# Nanobody design review: a DUF2283 domain-containing protein

The target is a DUF2283 domain-containing protein from Bacillota.

Target sequence: MFVQNLQGNIKYSYDYDHDVLYIYFGEPKVSYDDEAAPGVFIRFSEEDDVITGVVIMDYKKRDVDAVTKHIPIHINFHSINEQLH

Starting nanobody, numbered sequentially along the chain: QVQLVESGGGLVQTGDSLRLSCAASGRGLSYLVMGWFRQAPGKERELVAAISSDGSSTYYADFAKGRFTISRDNAKNMLYLRMSSLKPEDTAVYYCAALYAYLITTDAEDYAYWGQGTQVTVSS

Computed backbone of the complex, before any changes:
């Protein structure tokens, strides 16, 4: 699903089978993950270390305010949650 | 994936100034909220100051206001704490800490990366 925010090309996809939210920023790039908090991963481009995504495991079990603390850019999770029906 | 190394601690006298440095290395460094914590013997670790990833926002504990200045140099991946008008009660191990975050947080439990600490001792 496409969600375009103030930071340009932001997309997300939700894996209903495993309860994982994937958030993508900008052009696809070869990336690596760093676990910012248990089950919350920030993805960075191997090329230039720019953030390329966020992966949140067990997404529907989480408190949005707690997740937000560990993500280095603004993401409107309430808007995303409204679209995940 | 982030390593933090403090330097600049030492023995000083009441009223002296001291600058602590913290070198950050690893990946995603421009996305880090960073802070200084301190721990005196027999006391819990407490926040001294914190700074946002771009340096635009700062937070100071009450005891630090007017005496301490946090700053960062993102070109060099350095965090600094300039301490002035030092008092014996400032004696502690000072820790550099960081997390990936959008907003400053003051809870030590939220910080994912920690240095090993540098001792500051302020004599009478």

Every structure and binding outcome here is a computed prediction, not a measurement.

## S30G + D54S + L103S

S30G + D54S + L103S is predicted to be neutral against the starting design, which remains the reference. The mutations lie in the binder's CDR1, CDR2 and CDR3 loops, respectively. None of these positions holds a consistent contact with the target before or after, which probably explains the indifference.

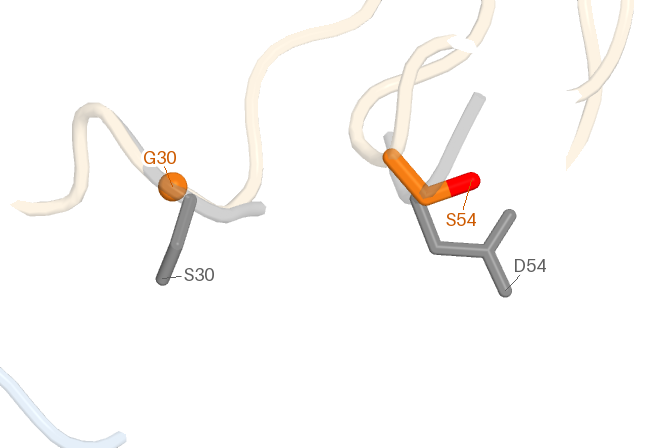
S30G and D54S, with old side chains in gray and new ones in orange; target residues, blue in the close-ups, are too distant to appear here. In every panel, a dashed line is a polar contact in that particular model; the description keeps to bonds found in a majority of the models.

## L99P + Y100L + Y102E

The CDR3 candidate L99P + Y100L + Y102E is predicted to be strongly deleterious. In the reference, binder Y100 hydrogen-bonds to target D34 and packs against D34, A36, I42, F44 and P72. Binder Y102 lies along target P72, I73 and H74, while binder L99 only grazes target K69 and H70. The candidate has no reliable bound pose. Losing both aromatic rings is a plausible cause, though proline could also distort the loop.

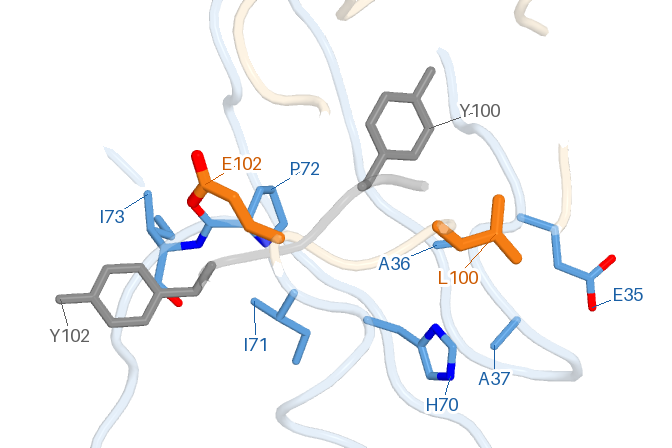
Y100L and Y102E overlaid on the reference pose, near target A36, I71, P72 and I73.

## G26W + Y31E + L99K

G26W + Y31E + L99K is also predicted to be strongly deleterious. Binder Y31, in CDR1, normally rests on target F44, I51 and P72 and hydrogen-bonds to the I51 backbone; binder G26 has no stable contact. Glutamate seems a poor match for that nonpolar patch, but the candidate cannot be placed with confidence and no mutation is isolated.

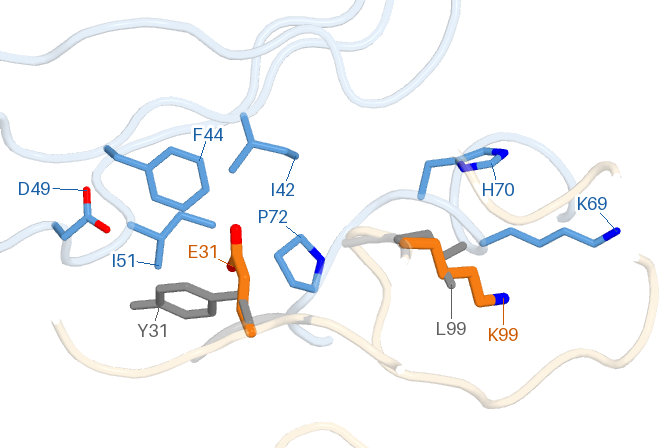
Y31E and L99K overlaid on the reference pose, with target F44, I51, K69, H70 and P72.

## G28L

On its own, G28L is predicted to be strongly deleterious. The CDR1 glycine donates no side chain to the interface, but its backbone hydrogen-bonds to target D49. With leucine, the binding mode becomes uncertain. A larger, less flexible residue may unsettle the loop in this particular sequence, although the contacts do not establish why.

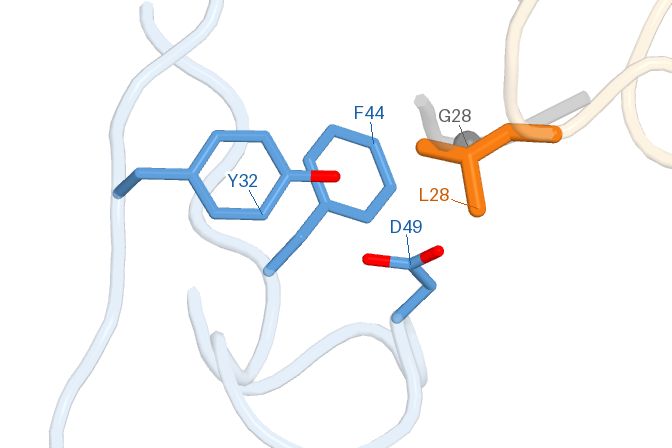
G28L beside target Y32, F44 and D49.

## Y100K + A101I + A112K

The prediction for Y100K + A101I + A112K, all in CDR3, is strongly deleterious. Lysine puts a charge where the binder's Y100 ring covers target A36, I42 and F44. Both alanines, which only brush the target, become much bulkier. Lost ring packing or crowding could explain why no dependable pose emerges.

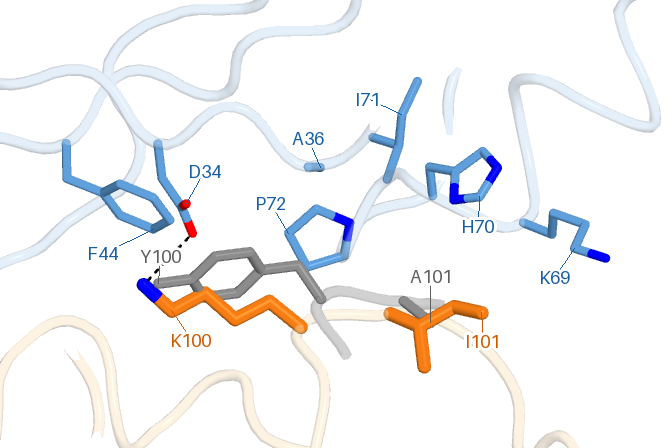
Y100K and A101I among target D34, A36, F44, K69 and P72.

## Y102M

Y102M is predicted to be beneficial, and this candidate becomes the reference. The CDR3 methionine packs against target P72, I73 and H74, as the tyrosine does. The backbone-to-backbone hydrogen bond with target I71 disappears, as does packing between binder R27 and target D49, so the contacts alone do not explain the gain. A flexible, nonpolar side chain may simply fit this target loop better than a rigid ring.

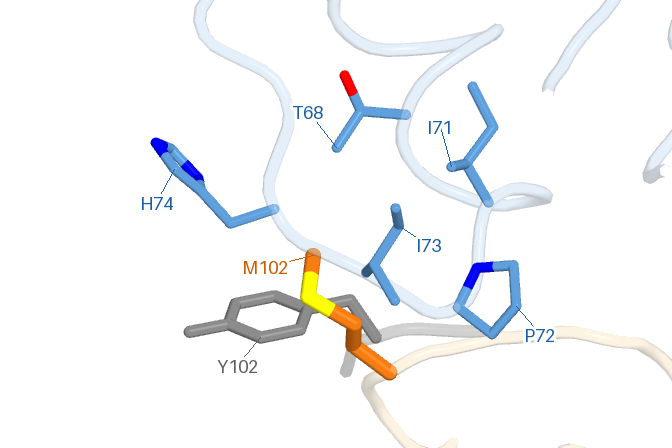
Y102M alongside target I71, P72, I73 and H74.

## G28L + A112N + Y113K

Together, G28L + A112N + Y113K are predicted to be beneficial, and all three join Y102M in the reference. In CDR1, L28 trades glycine's backbone hydrogen bond for packing against target F44 and D49. In CDR3, N112 hydrogen-bonds to the backbone of target E35 and A36, where alanine hardly reaches. Binder K113 replaces tyrosine's hydrogen bond to target D34 with a salt bridge, pairing opposite charges.

Elsewhere, binder R27 leaves target Y32 to pack against and form a salt bridge with D49, and binder Y31 loses packing against target V50. No single mutation can take the credit. Since G28L alone is deleterious in the starting design, its effect appears to depend on the surrounding sequence.

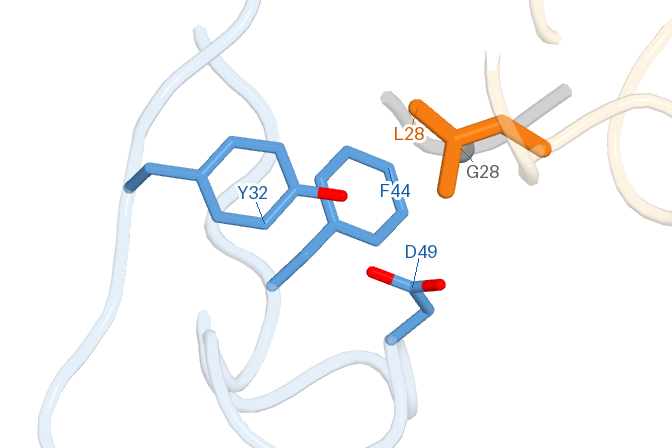
G28L with target Y32, F44 and D49.

## S30G + S53G + L99F

S30G + S53G + L99F is predicted to be beneficial and is carried forward as the new reference. Binder F99 packs against target H70, which leucine only skims, and an aromatic ring offers a broad surface for a histidine to lie against. Binder positions 30 and 53 have no lasting target contact before or after. F99 is the visible change, but the glycines could contribute through loop shape.

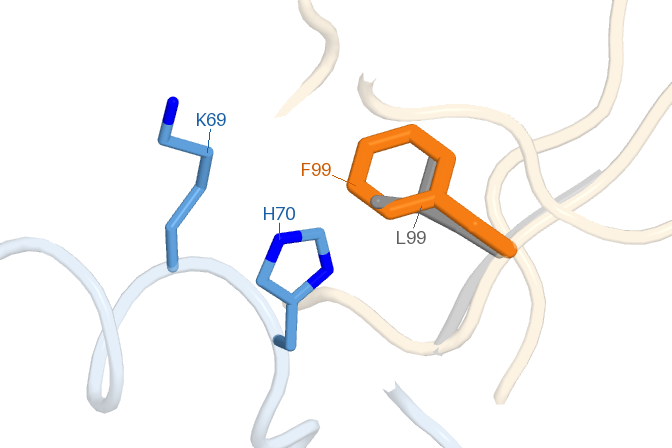
L99F next to target K69 and H70.

## L28R + Y100P + D110T

L28R + Y100P + D110T is predicted to be strongly deleterious. In the reference, binder L28 now packs only against target F44, and binder D110 lies against target K69 and H70, forming a salt bridge with K69. Threonine cannot keep that charge pair, arginine brings charge to a nonpolar contact, and proline lacks the aromatic ring and hydroxyl of Y100. Any of these could account for the poorly defined complex.

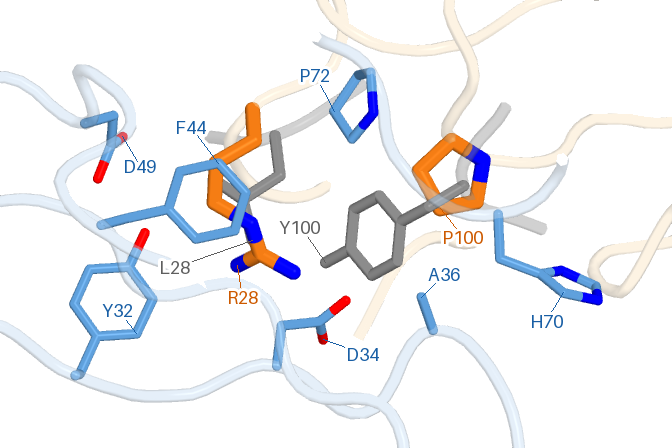
Y100P and L28R with target D34, A36, F44, D49 and P72.

## S57R + T105N + K113Y

A strongly deleterious effect is predicted for S57R + T105N + K113Y. Of the replaced binder residues, only K113 steadily engages the target, through its salt bridge to D34. Losing it may be why the pose becomes unreliable. However, earlier references accommodate Y113, and indirect effects from the other mutations cannot be excluded.

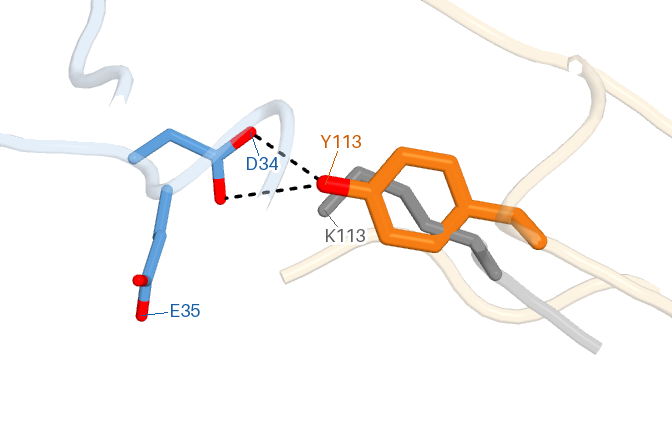
K113Y near target D34 and E35.

## L28T + Y100Q + A101S

The candidate L28T + Y100Q + A101S is predicted to be strongly deleterious. Binder L28 and Y100 both cover target F44 in the reference, while binder A101 lightly touches target K69, I71 and P72. The more polar replacements yield no convincing pose, perhaps because they cover this largely nonpolar surface poorly.

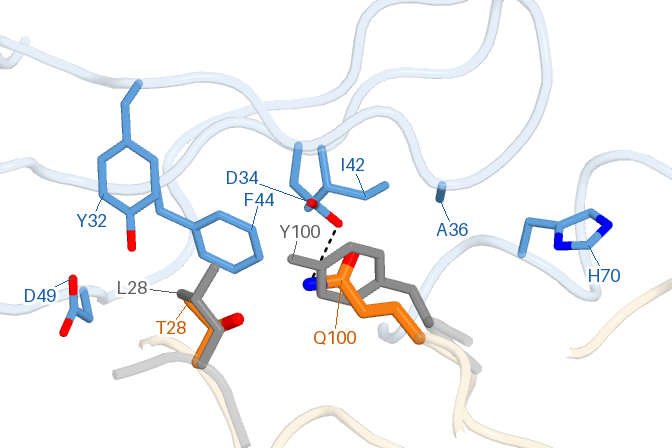
Y100Q and L28T around target D34, I42, F44 and D49.

## Y31N + Y100D + K113Q

For Y31N + Y100D + K113Q, the prediction is again strongly deleterious. The binder loses both tyrosines that pack against target F44 and P72, along with the positive charge paired with target D34. Aspartate at binder position 100 might also repel D34, though the modelled pose is too uncertain to show this.

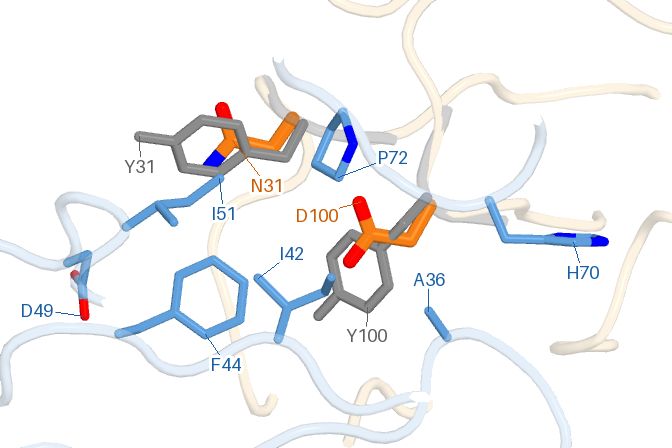
Y100D and Y31N superimposed on the reference pose, with target I42, F44, I51 and P72.

## L28Y + F99L + Y100K

L28Y + F99L + Y100K is predicted to be strongly deleterious. It enlarges the binder residue facing target F44, removes the ring on target H70, and again swaps binder Y100 for lysine. No trustworthy pose remains. Both Y100K candidates fare badly, suggesting that a possible charge pair with target D34 cannot replace the ring, although neither tests this alone.

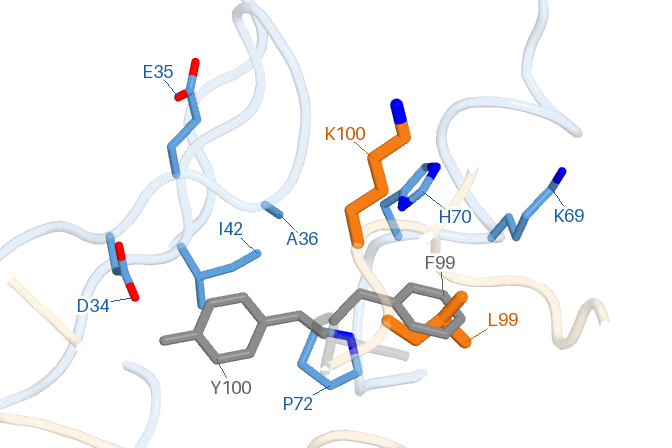
Y100K and F99L superimposed on the reference pose, near target D34, I42, K69 and H70.

## R27H + F99W + Y100M

R27H + F99W + Y100M is likewise predicted to be strongly deleterious. Histidine, shorter than arginine and mostly uncharged, is unlikely to keep the salt bridge to target D49, and tryptophan may crowd target H70. Methionine keeps binder position 100 nonpolar but lacks the hydroxyl that bonds to target D34. The placement is unresolved, and these effects cannot be separated.

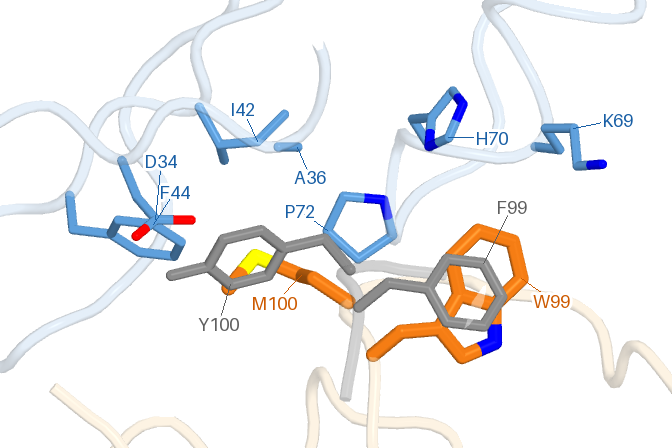
Y100M and F99W with target D34, F44, K69 and H70.

## R27W + Y31I + Y100D

The combination R27W + Y31I + Y100D is predicted to be strongly deleterious. It removes the binder side chains that form the salt bridge to target D49 and the tyrosine hydrogen bonds to target I51 and D34. The nanobody finds no clear position, plausibly in part because aspartate suits neither the acidic nor the nonpolar neighbors of Y100.

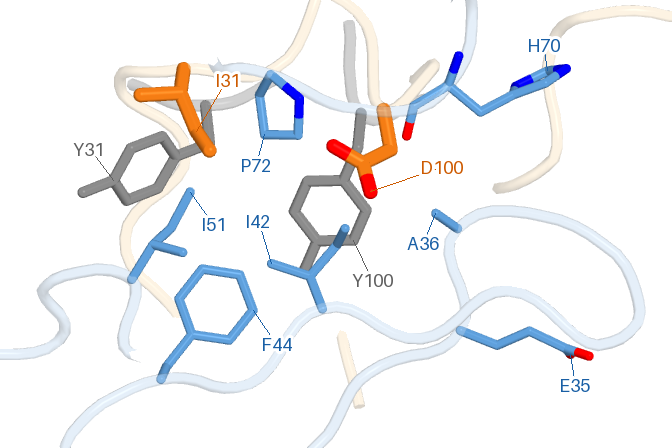
Y100D and Y31I laid over the reference pose, among target A36, I42, F44, I51 and P72.

## R27F + Y31I + Y100F

R27F + Y31I + Y100F is predicted to be strongly deleterious, although here the modelled contacts can still be read. Binder I31 and F100 pack against the same target residues as the tyrosines, and binder F27 lies on target Y32 and D49. What disappears is polar: the salt bridge to target D49 and the hydrogen bonds to the target's I51 backbone and D34. Packing alone therefore seems insufficient, though the share of each lost interaction is unknown.

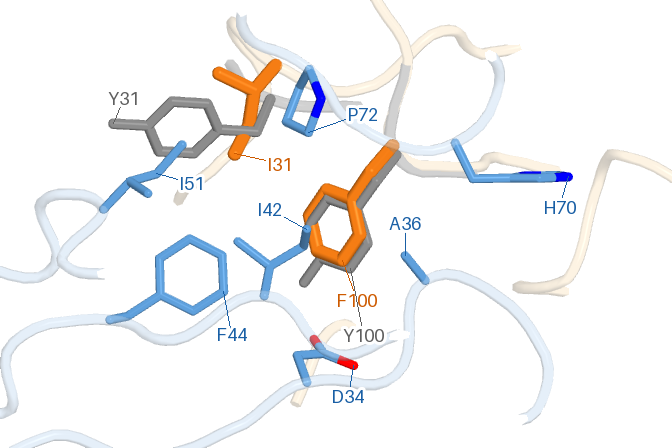
Y100F and Y31I with target D34, I42, F44, I51 and P72.

## A108E

A108E is predicted to be neutral and is not kept. Neither alanine nor glutamate at this CDR3 position contacts the target consistently, so the added charge apparently has nothing to engage or disturb.

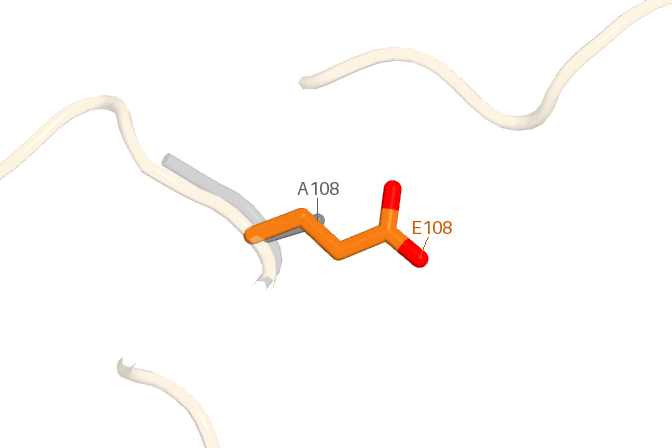
A108E, with no target residue near enough to be drawn.

## Y31S

The single mutation Y31S is predicted to be deleterious. Serine still touches target P72 but loses the packing against F44 and I51 and the hydrogen bond to the I51 backbone. Binder L28 also loses its contact with target F44. The tyrosine thus appears both to reach across this patch and to help position its CDR1 neighbor.

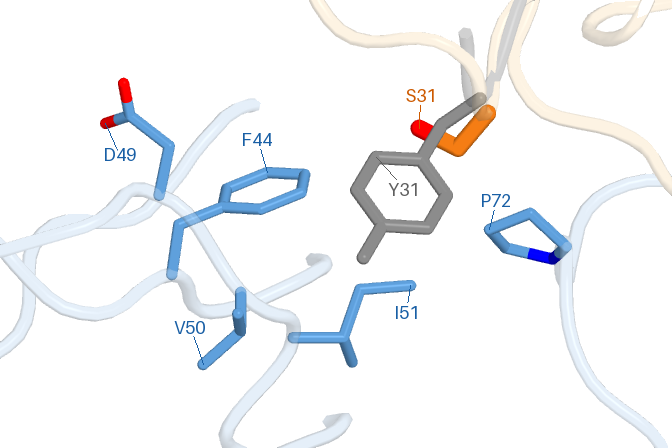
Y31S facing target F44, D49, V50, I51 and P72.

## L28Y + A101W + M102L

L28Y + A101W + M102L is predicted to be strongly deleterious. Binder A101 already grazes target K69, I71 and P72, so tryptophan may not have room. The other mutations reshape the side chains that meet target F44 and the stretch from P72 to H74. With no credible pose for the candidate, crowding remains an inference.

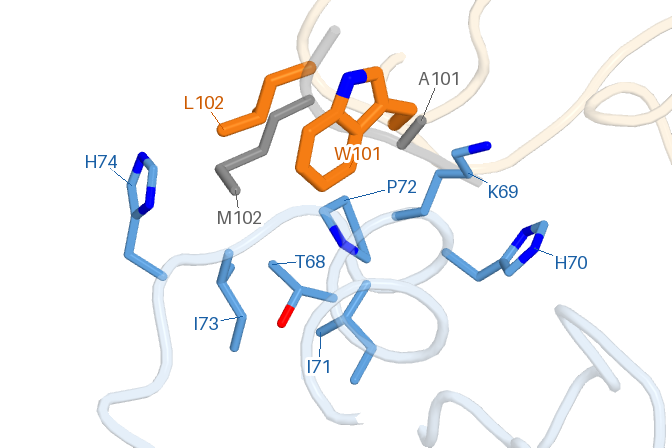
M102L and A101W along target K69, I71, P72, I73 and H74.

## G28L + S30G + S53G + L99F + Y102M + A112N + Y113K

The best design overall is the reference established by S30G + S53G + L99F, which also carries Y102M and G28L + A112N + Y113K. Together these mutations are predicted to be strongly beneficial relative to the start, and the interface is modelled with confidence.

Final sequence: QVQLVESGGGLVQTGDSLRLSCAASGRLLGYLVMGWFRQAPGKERELVAAISGDGSSTYYADFAKGRFTISRDNAKNMLYLRMSSLKPEDTAVYYCAAFYAMLITTDAEDYNKWGQGTQVTVSS

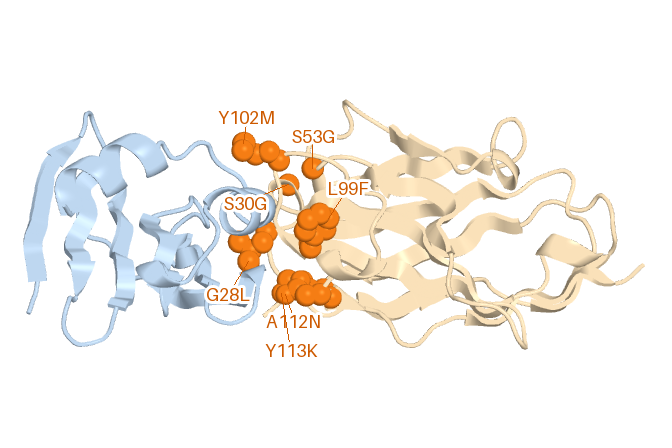
The final complex, with the target in pale blue, the binder in pale orange and side chains that differ from the start as orange spheres.

## What the predictions favor

The predictions favor a binder that covers the target's nonpolar surface around I42, F44, I51 and P72 while satisfying nearby polar groups. Tyrosines at binder positions 31 and 100 do both, with hydrogen bonds to the target's I51 backbone and D34, respectively. The case for Y31 includes a single mutation. Y100 is never changed alone, but every candidate lacking it is predicted to be strongly deleterious.

Around this center, the favored binder has a flexible, nonpolar M102 along target P72 to H74 and an aromatic F99 against target H70. Binder L28 adds packing on target F44, but is favored only in company with other mutations. Charges are complementary: binder R27 meets target D49, binder K113 meets target D34, and binder D110 meets target K69. The binder's polar N112 engages the target backbone at E35 and A36. Apart from M102, these preferences rest on combined mutations and modelled contacts.

Binder positions 30, 54, 103 and 108 tolerate the substitutions tried. The predictions argue against small or charged replacements for the central tyrosines, against trading hydrogen bonds and salt bridges for packing alone, and, more tentatively, against bulk at binder position 101.